Side-chain changes in a minibinder against a peptidase S74 domain-containing protein

The starting design is a helical minibinder of 90 residues, modelled against a peptidase S74 domain-containing protein from the Burkholderia cepacia complex.

Target sequence: MNSDAAIKTQIQTIDCATEKIKRLRGVTYVMKADKQRLSQVGVIAQEVAEAFPEAVSETGMQIDETGASVERGGRPMLSVNYSALIGPLIQAFKELEARVSALEG

Starting binder sequence: DEILEIILRLIRIFENVAENQDPSDGAEAAEEAEDAVDDEDVEEAVENYIESGERFEEEIEEEGDPYEDLVNFLINHLELLERLLEAILS

Structure prediction before any mutation:
Amino acid sequence: MNSDAAIKTQIQTIDCATEKIKRLRGVTYVMKADKQRLSQVGVIAQEVAEAFPEAVSETGMQIDETGASVERGGRPMLSVNYSALIGPLIQAFKELEARVSALEG
Amino acid sequence: DEILEIILRLIRIFENVAENQDPSDGAEAAEEAEDAVDDEDVEEAVENYIESGERFEEEIEEEGDPYEDLVNFLINHLELLERLLEAILS
Repeated sequence: MNSDAAIKTQIQTIDCATEKIKRLRGVTYVMKADKQRLSQVGVIAQEVAEAFPEAVSETGMQIDETGASVERGGRPMLSVNYSALIGPLIQAFKELEARVSALEG
Repeated sequence: DEILEIILRLIRIFENVAENQDPSDGAEAAEEAEDAVDDEDVEEAVENYIESGERFEEEIEEEGDPYEDLVNFLINHLELLERLLEAILS
């Protein structure tokens, strides 16, 4: 992941990061196809897309209303780039830290 | 104020997790928060925080891709801090 400022343009600090992060839910879930029924953790891609569309991409697969893979006539399956959420989380933390500093003082 | 001191310690722990992926000392601080505040929303936030921290530690030890667990842990860390702030302000 390339982080050097020299290769970036239109750099802007995220505004209202705490409010946006609060719209995300940390969830546990079981994949519908998983016969082992293993509990996993994550977030819901559709919720991420509303707050941080930059962290969401289409996988190239199409799915129907049940989540089953189809060749056409479905909708794109979404995925989340989890590392892209670290920046927003850091910014939400800085907003919270400022609120705590105000209490100190 | 005991609760404010716990919040300040959790803030330092957050910085260490975000910068160094080191979740050390988080569970102890969260348990102290639970003992200091009689609030069921805080109790739930502590439980979620500790569980997600354990999952993150396991992923690091297995040398897997930790970002999913890290994100979940950091979300729970912020939720815990938010609930503690609400407890102070109520």

The binder's first and fourth helices lie along a largely hydrophobic helical surface running from target Y82 to E104, while its third helix reaches V41 on a target strand. Every structure and binding effect described here is predicted by computation, not measured. Each candidate is made from the best design so far and compared with it, and all changes are to the binder.

The first candidate makes F14->L in the first helix, where the phenylalanine rests against target F93. The predicted effect is strongly negative. No reliable bound arrangement emerges, which suggests that the starting design depends on this ring for contact or for its own packing.

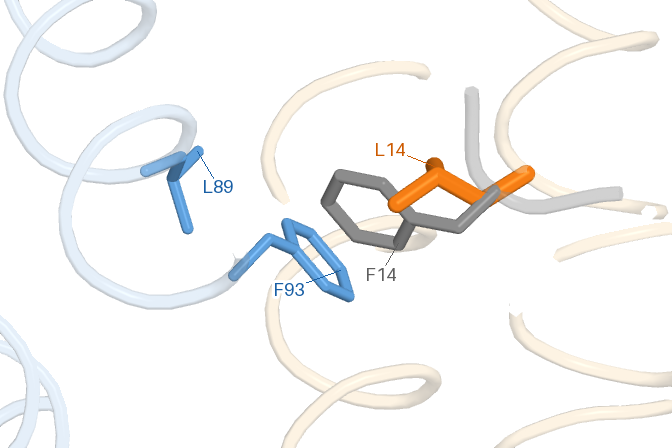
F14->L is shown with the old side chain in gray, the new one in orange, and target L89 and F93 in blue. Each close-up shows one of several predicted models, with close polar atoms joined by dashes; some don't hold up in repeat predictions, and the text doesn't count them.

The next candidate combines I7->M + Y67->H + L78->W. Binder I7 touches target V100; in the fourth helix, Y67 meets target Y82, S83 and I86, and L78 meets target F93. The combination is heavily disfavored by the calculation, which cannot place the binder with confidence. The bulky tryptophan may crowd the interface, but any of the three could be responsible.

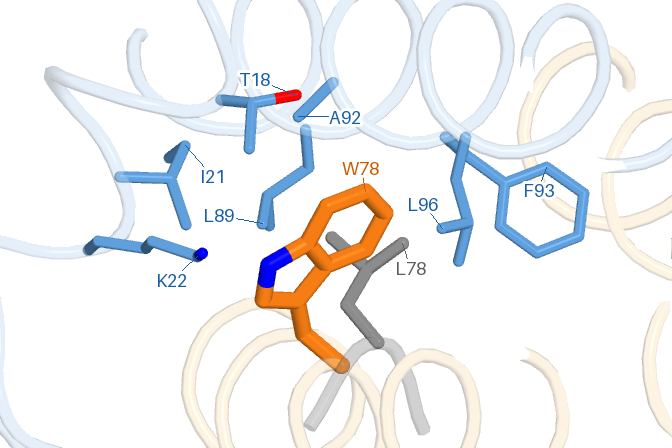
L78->W is shown among target residues including T18, I21, F93 and L96.

The change N72->S shortens a polar fourth-helix side chain that touches target V41. The predicted effect is about neutral, and the asparagine stays. Serine contacts target G42 and hydrogen-bonds to its backbone, perhaps trading one modest interaction for another.

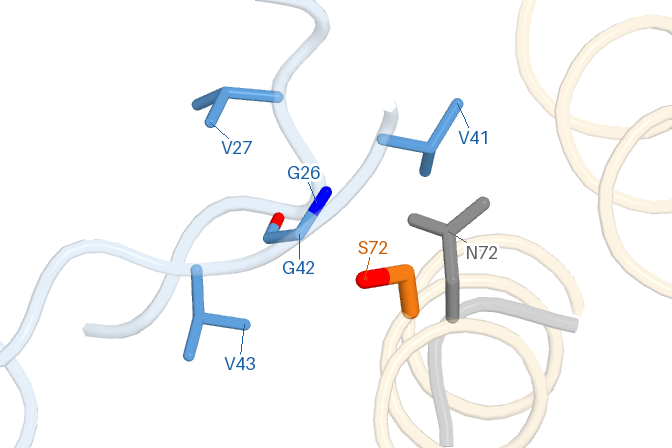
N72->S is shown near target V41, G42 and V43.

In F14->V + L70->K + N72->S, the original residues contact target F93, I86 and V41, respectively. The calculation strongly disfavors this candidate and gives no dependable complex. Since the serine is tolerated alone, suspicion falls on the much smaller valine, the charged lysine beside a hydrophobic patch, or both.

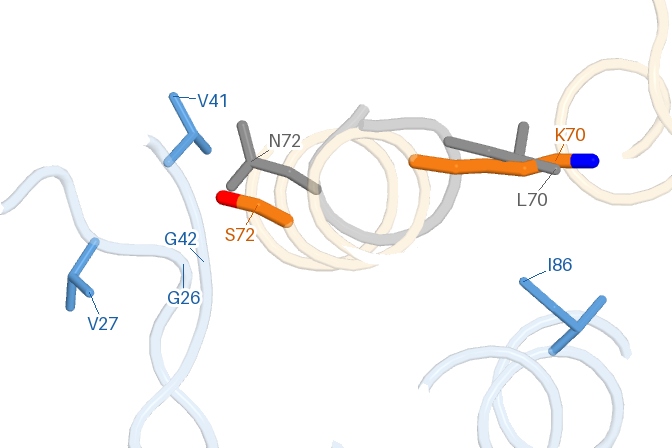
N72->S and L70->K are shown with target V41, G42 and I86.

Binder E82, in the fourth helix, forms salt bridges with target K22 and R99, and E82->K reverses its charge. A large negative effect is predicted, with the binder's placement left uncertain. Lysine probably turns attraction to those two positive residues into repulsion.

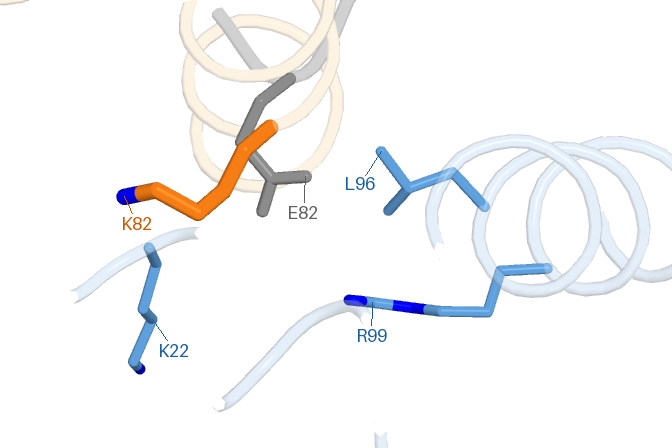
E82->K is shown with target K22, L96 and R99.

The candidate Y67->S + V71->Y + L81->I alters three fourth-helix positions. Binder Y67 covers target Y82, S83 and I86, binder V71 sits against target Y82, L85 and L89, and binder L81 touches target L96. The set is strongly disfavored by the calculation, and no trustworthy contacts can be read. Removing one ring, adding another and moving a branch may spoil the fit, though their effects cannot be separated.

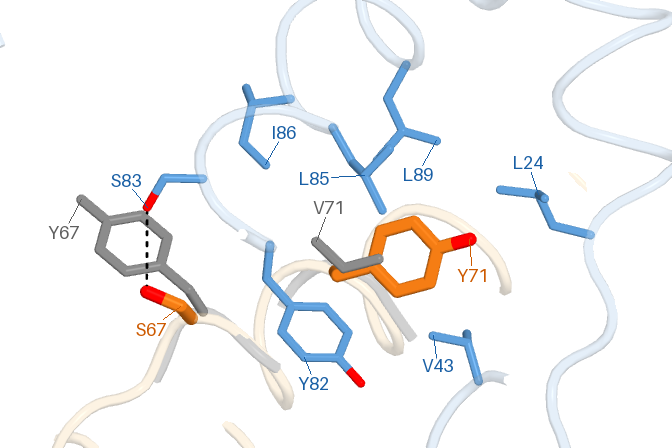
V71->Y and Y67->S are shown near target Y82, S83, L85, I86 and L89.

With R55->I, a branched hydrophobic residue replaces the third-helix arginine that reaches target V41. The predicted effect is sharply negative, leaving no well-defined binding mode. That one contact hardly explains so large a loss, although arginine's length or charge may matter to the binder itself.

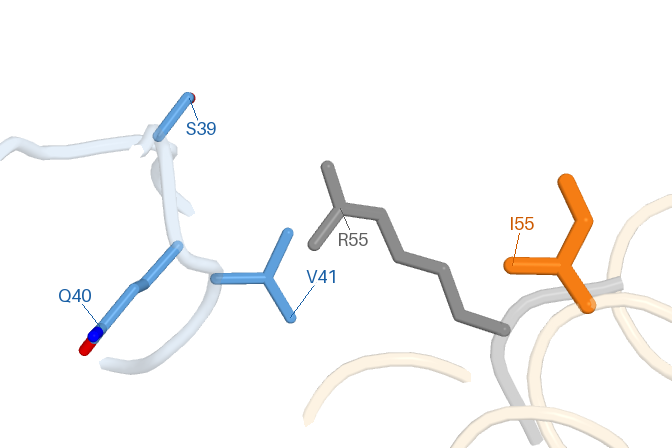
R55->I is shown beside target S39, Q40 and V41.

Near the end of the fourth helix, L89->V trims a side chain that touches target L103. The calculation has no real preference, so the leucine is retained. Valine still reaches target L103, which probably accounts for the tolerance.

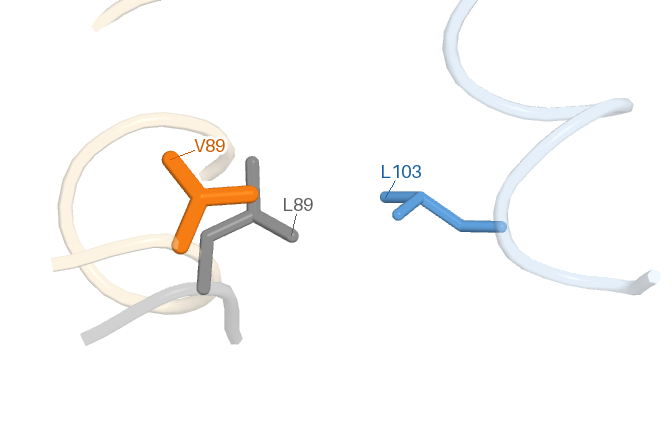
L89->V is shown with target L103.

The change L81->R puts a charged side chain where leucine lies against target L96. It is heavily disfavored by the calculation, and the binder finds no convincing position. The likely cost is burying a charge on a nonpolar surface.

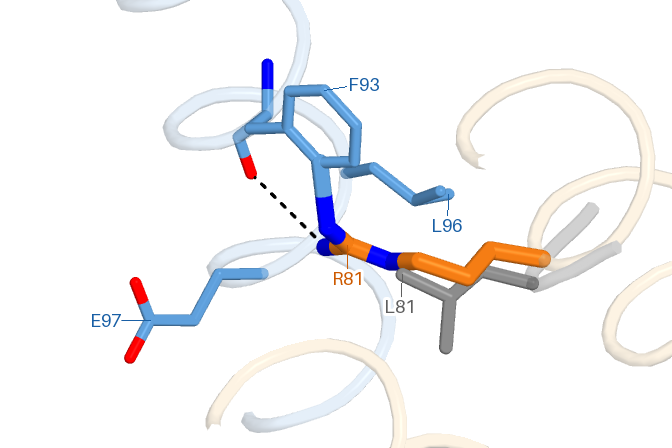
L81->R is shown with target F93, L96 and E97.

Binder L74, in the fourth helix, contacts target L89, and L74->I alters its shape while preserving its size. The predicted effect is large and negative. There is no reliable complex to inspect, but isoleucine branches closer to the backbone and may fit poorly in the space leucine fills.

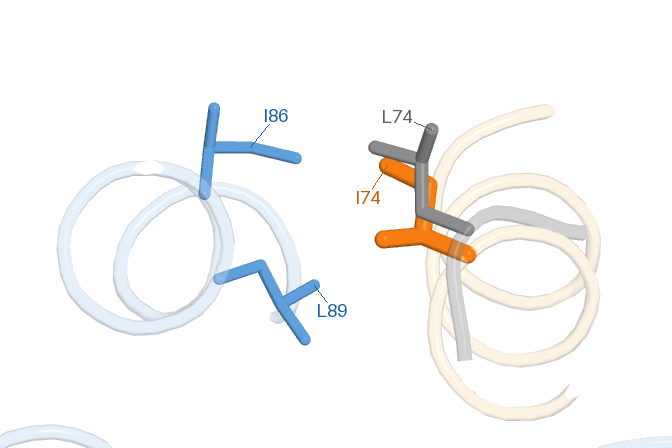
L74->I is shown next to target I86 and L89.

Next comes F14->L + E15->R + L89->V. Binder F14 and E15 both touch target F93, the glutamate also lies near the like charge of target E97, and binder L89 touches target L103. The calculation disfavors the set, so the starting design stands. Binder L14 keeps the contact with target F93 and R15 forms a salt bridge to target E97, while binder V89 has no steady partner. The loss is smaller than for F14->L alone, possibly because the new charge pair partly compensates.

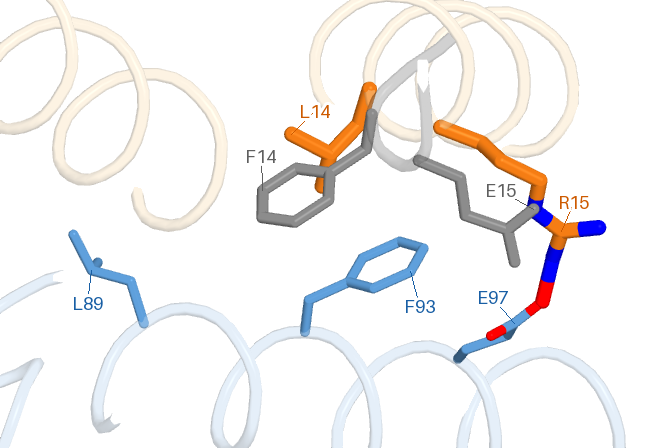
E15->R and F14->L are shown with target L89, F93 and E97.

The change E68->P replaces a glutamate that touches target V41, G42 and Y82 and hydrogen-bonds to that tyrosine. The predicted effect is positive, and this becomes the best design so far. Proline keeps only the packing against target Y82, so the contacts do not explain the gain. It sits near the start of the fourth helix, where its rigid ring may steady the backbone.

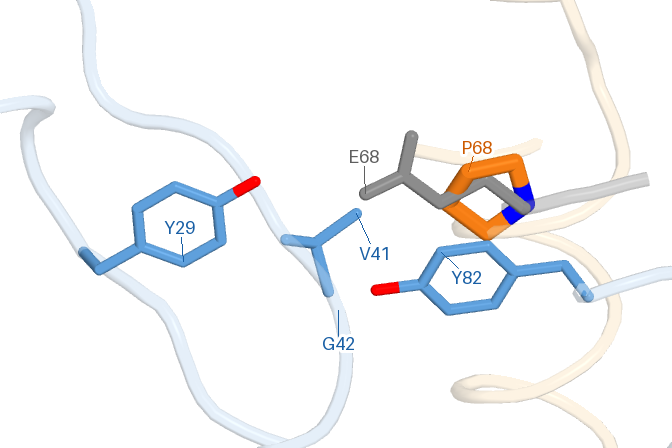
E68->P is shown with target Y29, V41, G42 and Y82.

With the proline in place, the next candidate adds E15->L + E57->R + H77->G. Binder E15 lies against target F93 and near target E97, whereas binder E57 and H77, in the third and fourth helices, have no steady target contacts. The combination is favored by the calculation, and all three changes carry forward.

Binder L15 now packs against target I90, F93 and K94; binder G77 only grazes that phenylalanine, and R57 has no steady partner. Elsewhere, binder L4 gains target L103 and E104, and binder E5 nears the like charge of target E104. Binder L8 loses target E104, binder I11 loses target V100, and binder E82 loses its salt bridge to target K22. Exchanging repulsion for hydrophobic packing at position 15 is a plausible reason for the gain, but no candidate isolates it.

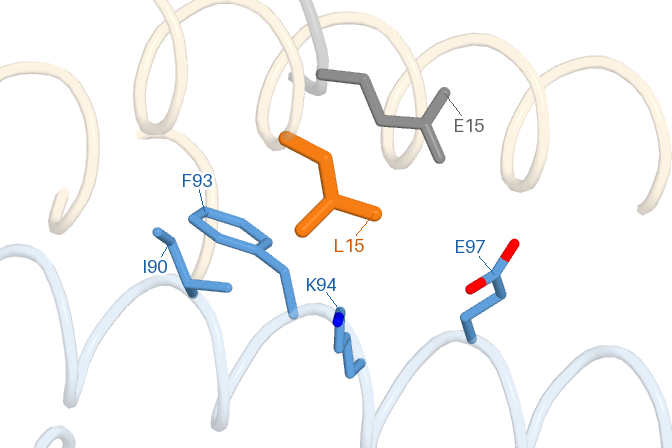
E15->L is shown with target I90, F93, K94 and E97.

In the fourth helix, L85->I reshapes a side chain lying on target L96 and V100. The predicted effect is essentially nil, and the change is not kept. Isoleucine holds both contacts, suggesting that this site accepts either branching pattern.

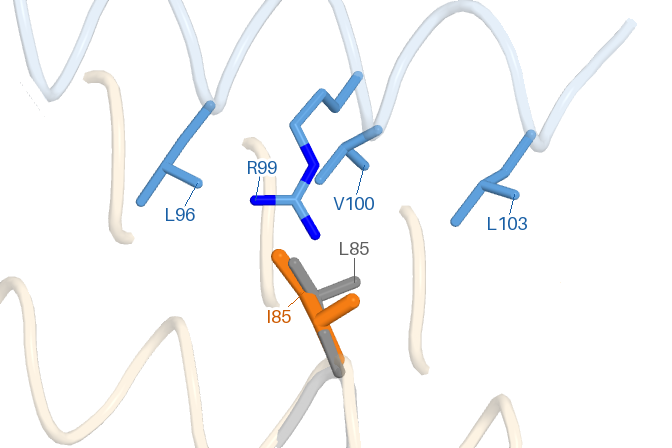
L85->I is shown with target L96, R99, V100 and L103.

The change L4->V shortens a first-helix residue that now touches target V100, L103 and E104. The calculation neither favors nor disfavors it, and leucine remains. Valine retains only target E104, while binder L78 gains target A92, which may offset the loss.

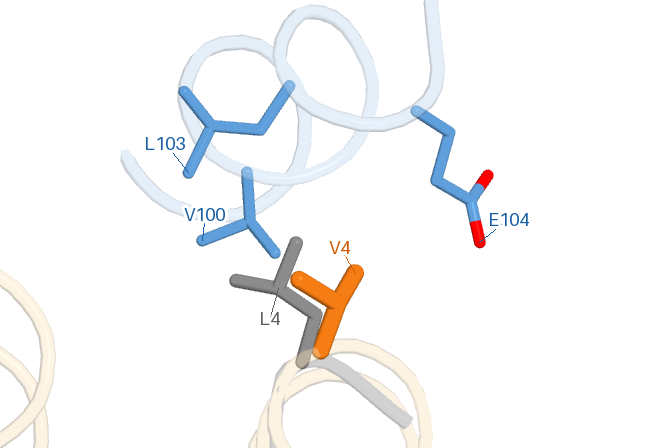
L4->V is shown with target V100, L103 and E104.

The change F14->L is now made in the design carrying L15, R57, P68 and G77, where the phenylalanine still meets target F93. Here the predicted effect is positive, and the change is kept. Leucine maintains that contact, and binder L78 gains target T18. The same change is strongly disfavored in the starting design, so its value depends on context. Perhaps the neighboring binder L15 now supplies enough packing for a smaller residue to help the helices settle, though the other changes may contribute.

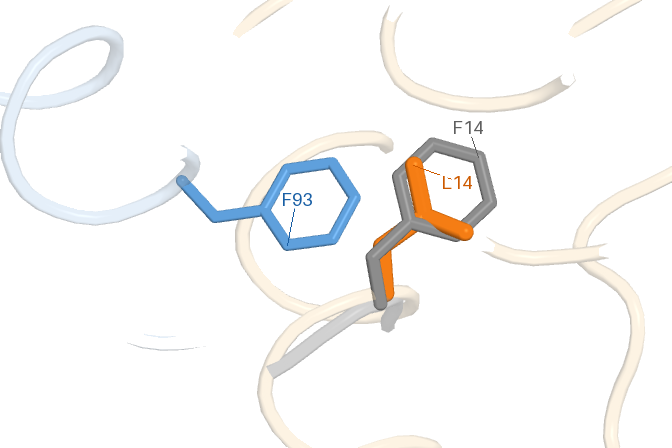
F14->L is shown beside target F93.

The best design overall carries F14->L + E15->L + E57->R + E68->P + H77->G. The calculation strongly favors it over the start and models its interface with confidence.

Final binder sequence: DEILEIILRLIRILLNVAENQDPSDGAEAAEEAEDAVDDEDVEEAVENYIESGERFREEIEEEGDPYPDLVNFLINGLELLERLLEAILS

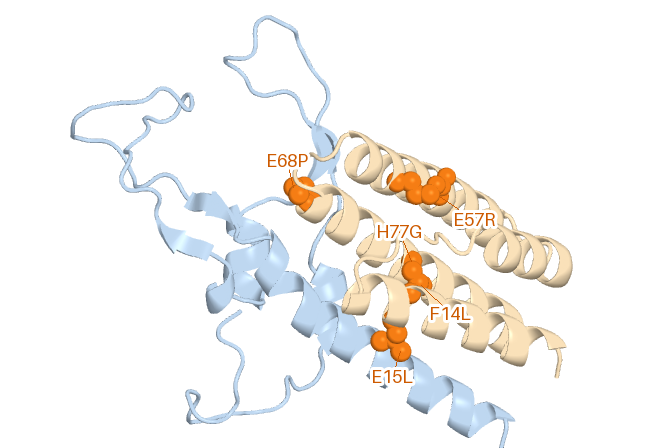
The whole final complex is shown with the target in pale blue, the binder in pale orange, and side chains that differ from the start as orange spheres.

Against this target, the predictions favor a continuous hydrophobic face on two helices. Binder I11, L14, L15, L74, L78 and L81 surround target F93. Binder Y67, P68, L70 and V71 cover the patch around target Y82 and I86, while binder L4, I7, L8, L85 and L89 cover the end near target V100 and L103. At the edges, the favored design pairs binder E82 with target R99 and binder R12 with target E97, and keeps binder R55 against target V41.

The predictions favor proline at binder position 68, and leucine at 14 only alongside the other retained changes. Taken singly, valine at 4 or 89, serine at 72 and isoleucine at 85 are tolerated. The calculation argues against a positive charge at 81 or 82 and against isoleucine at 55 or 74. Even a conservative change near the center of this interface needs to be judged together with its neighbors.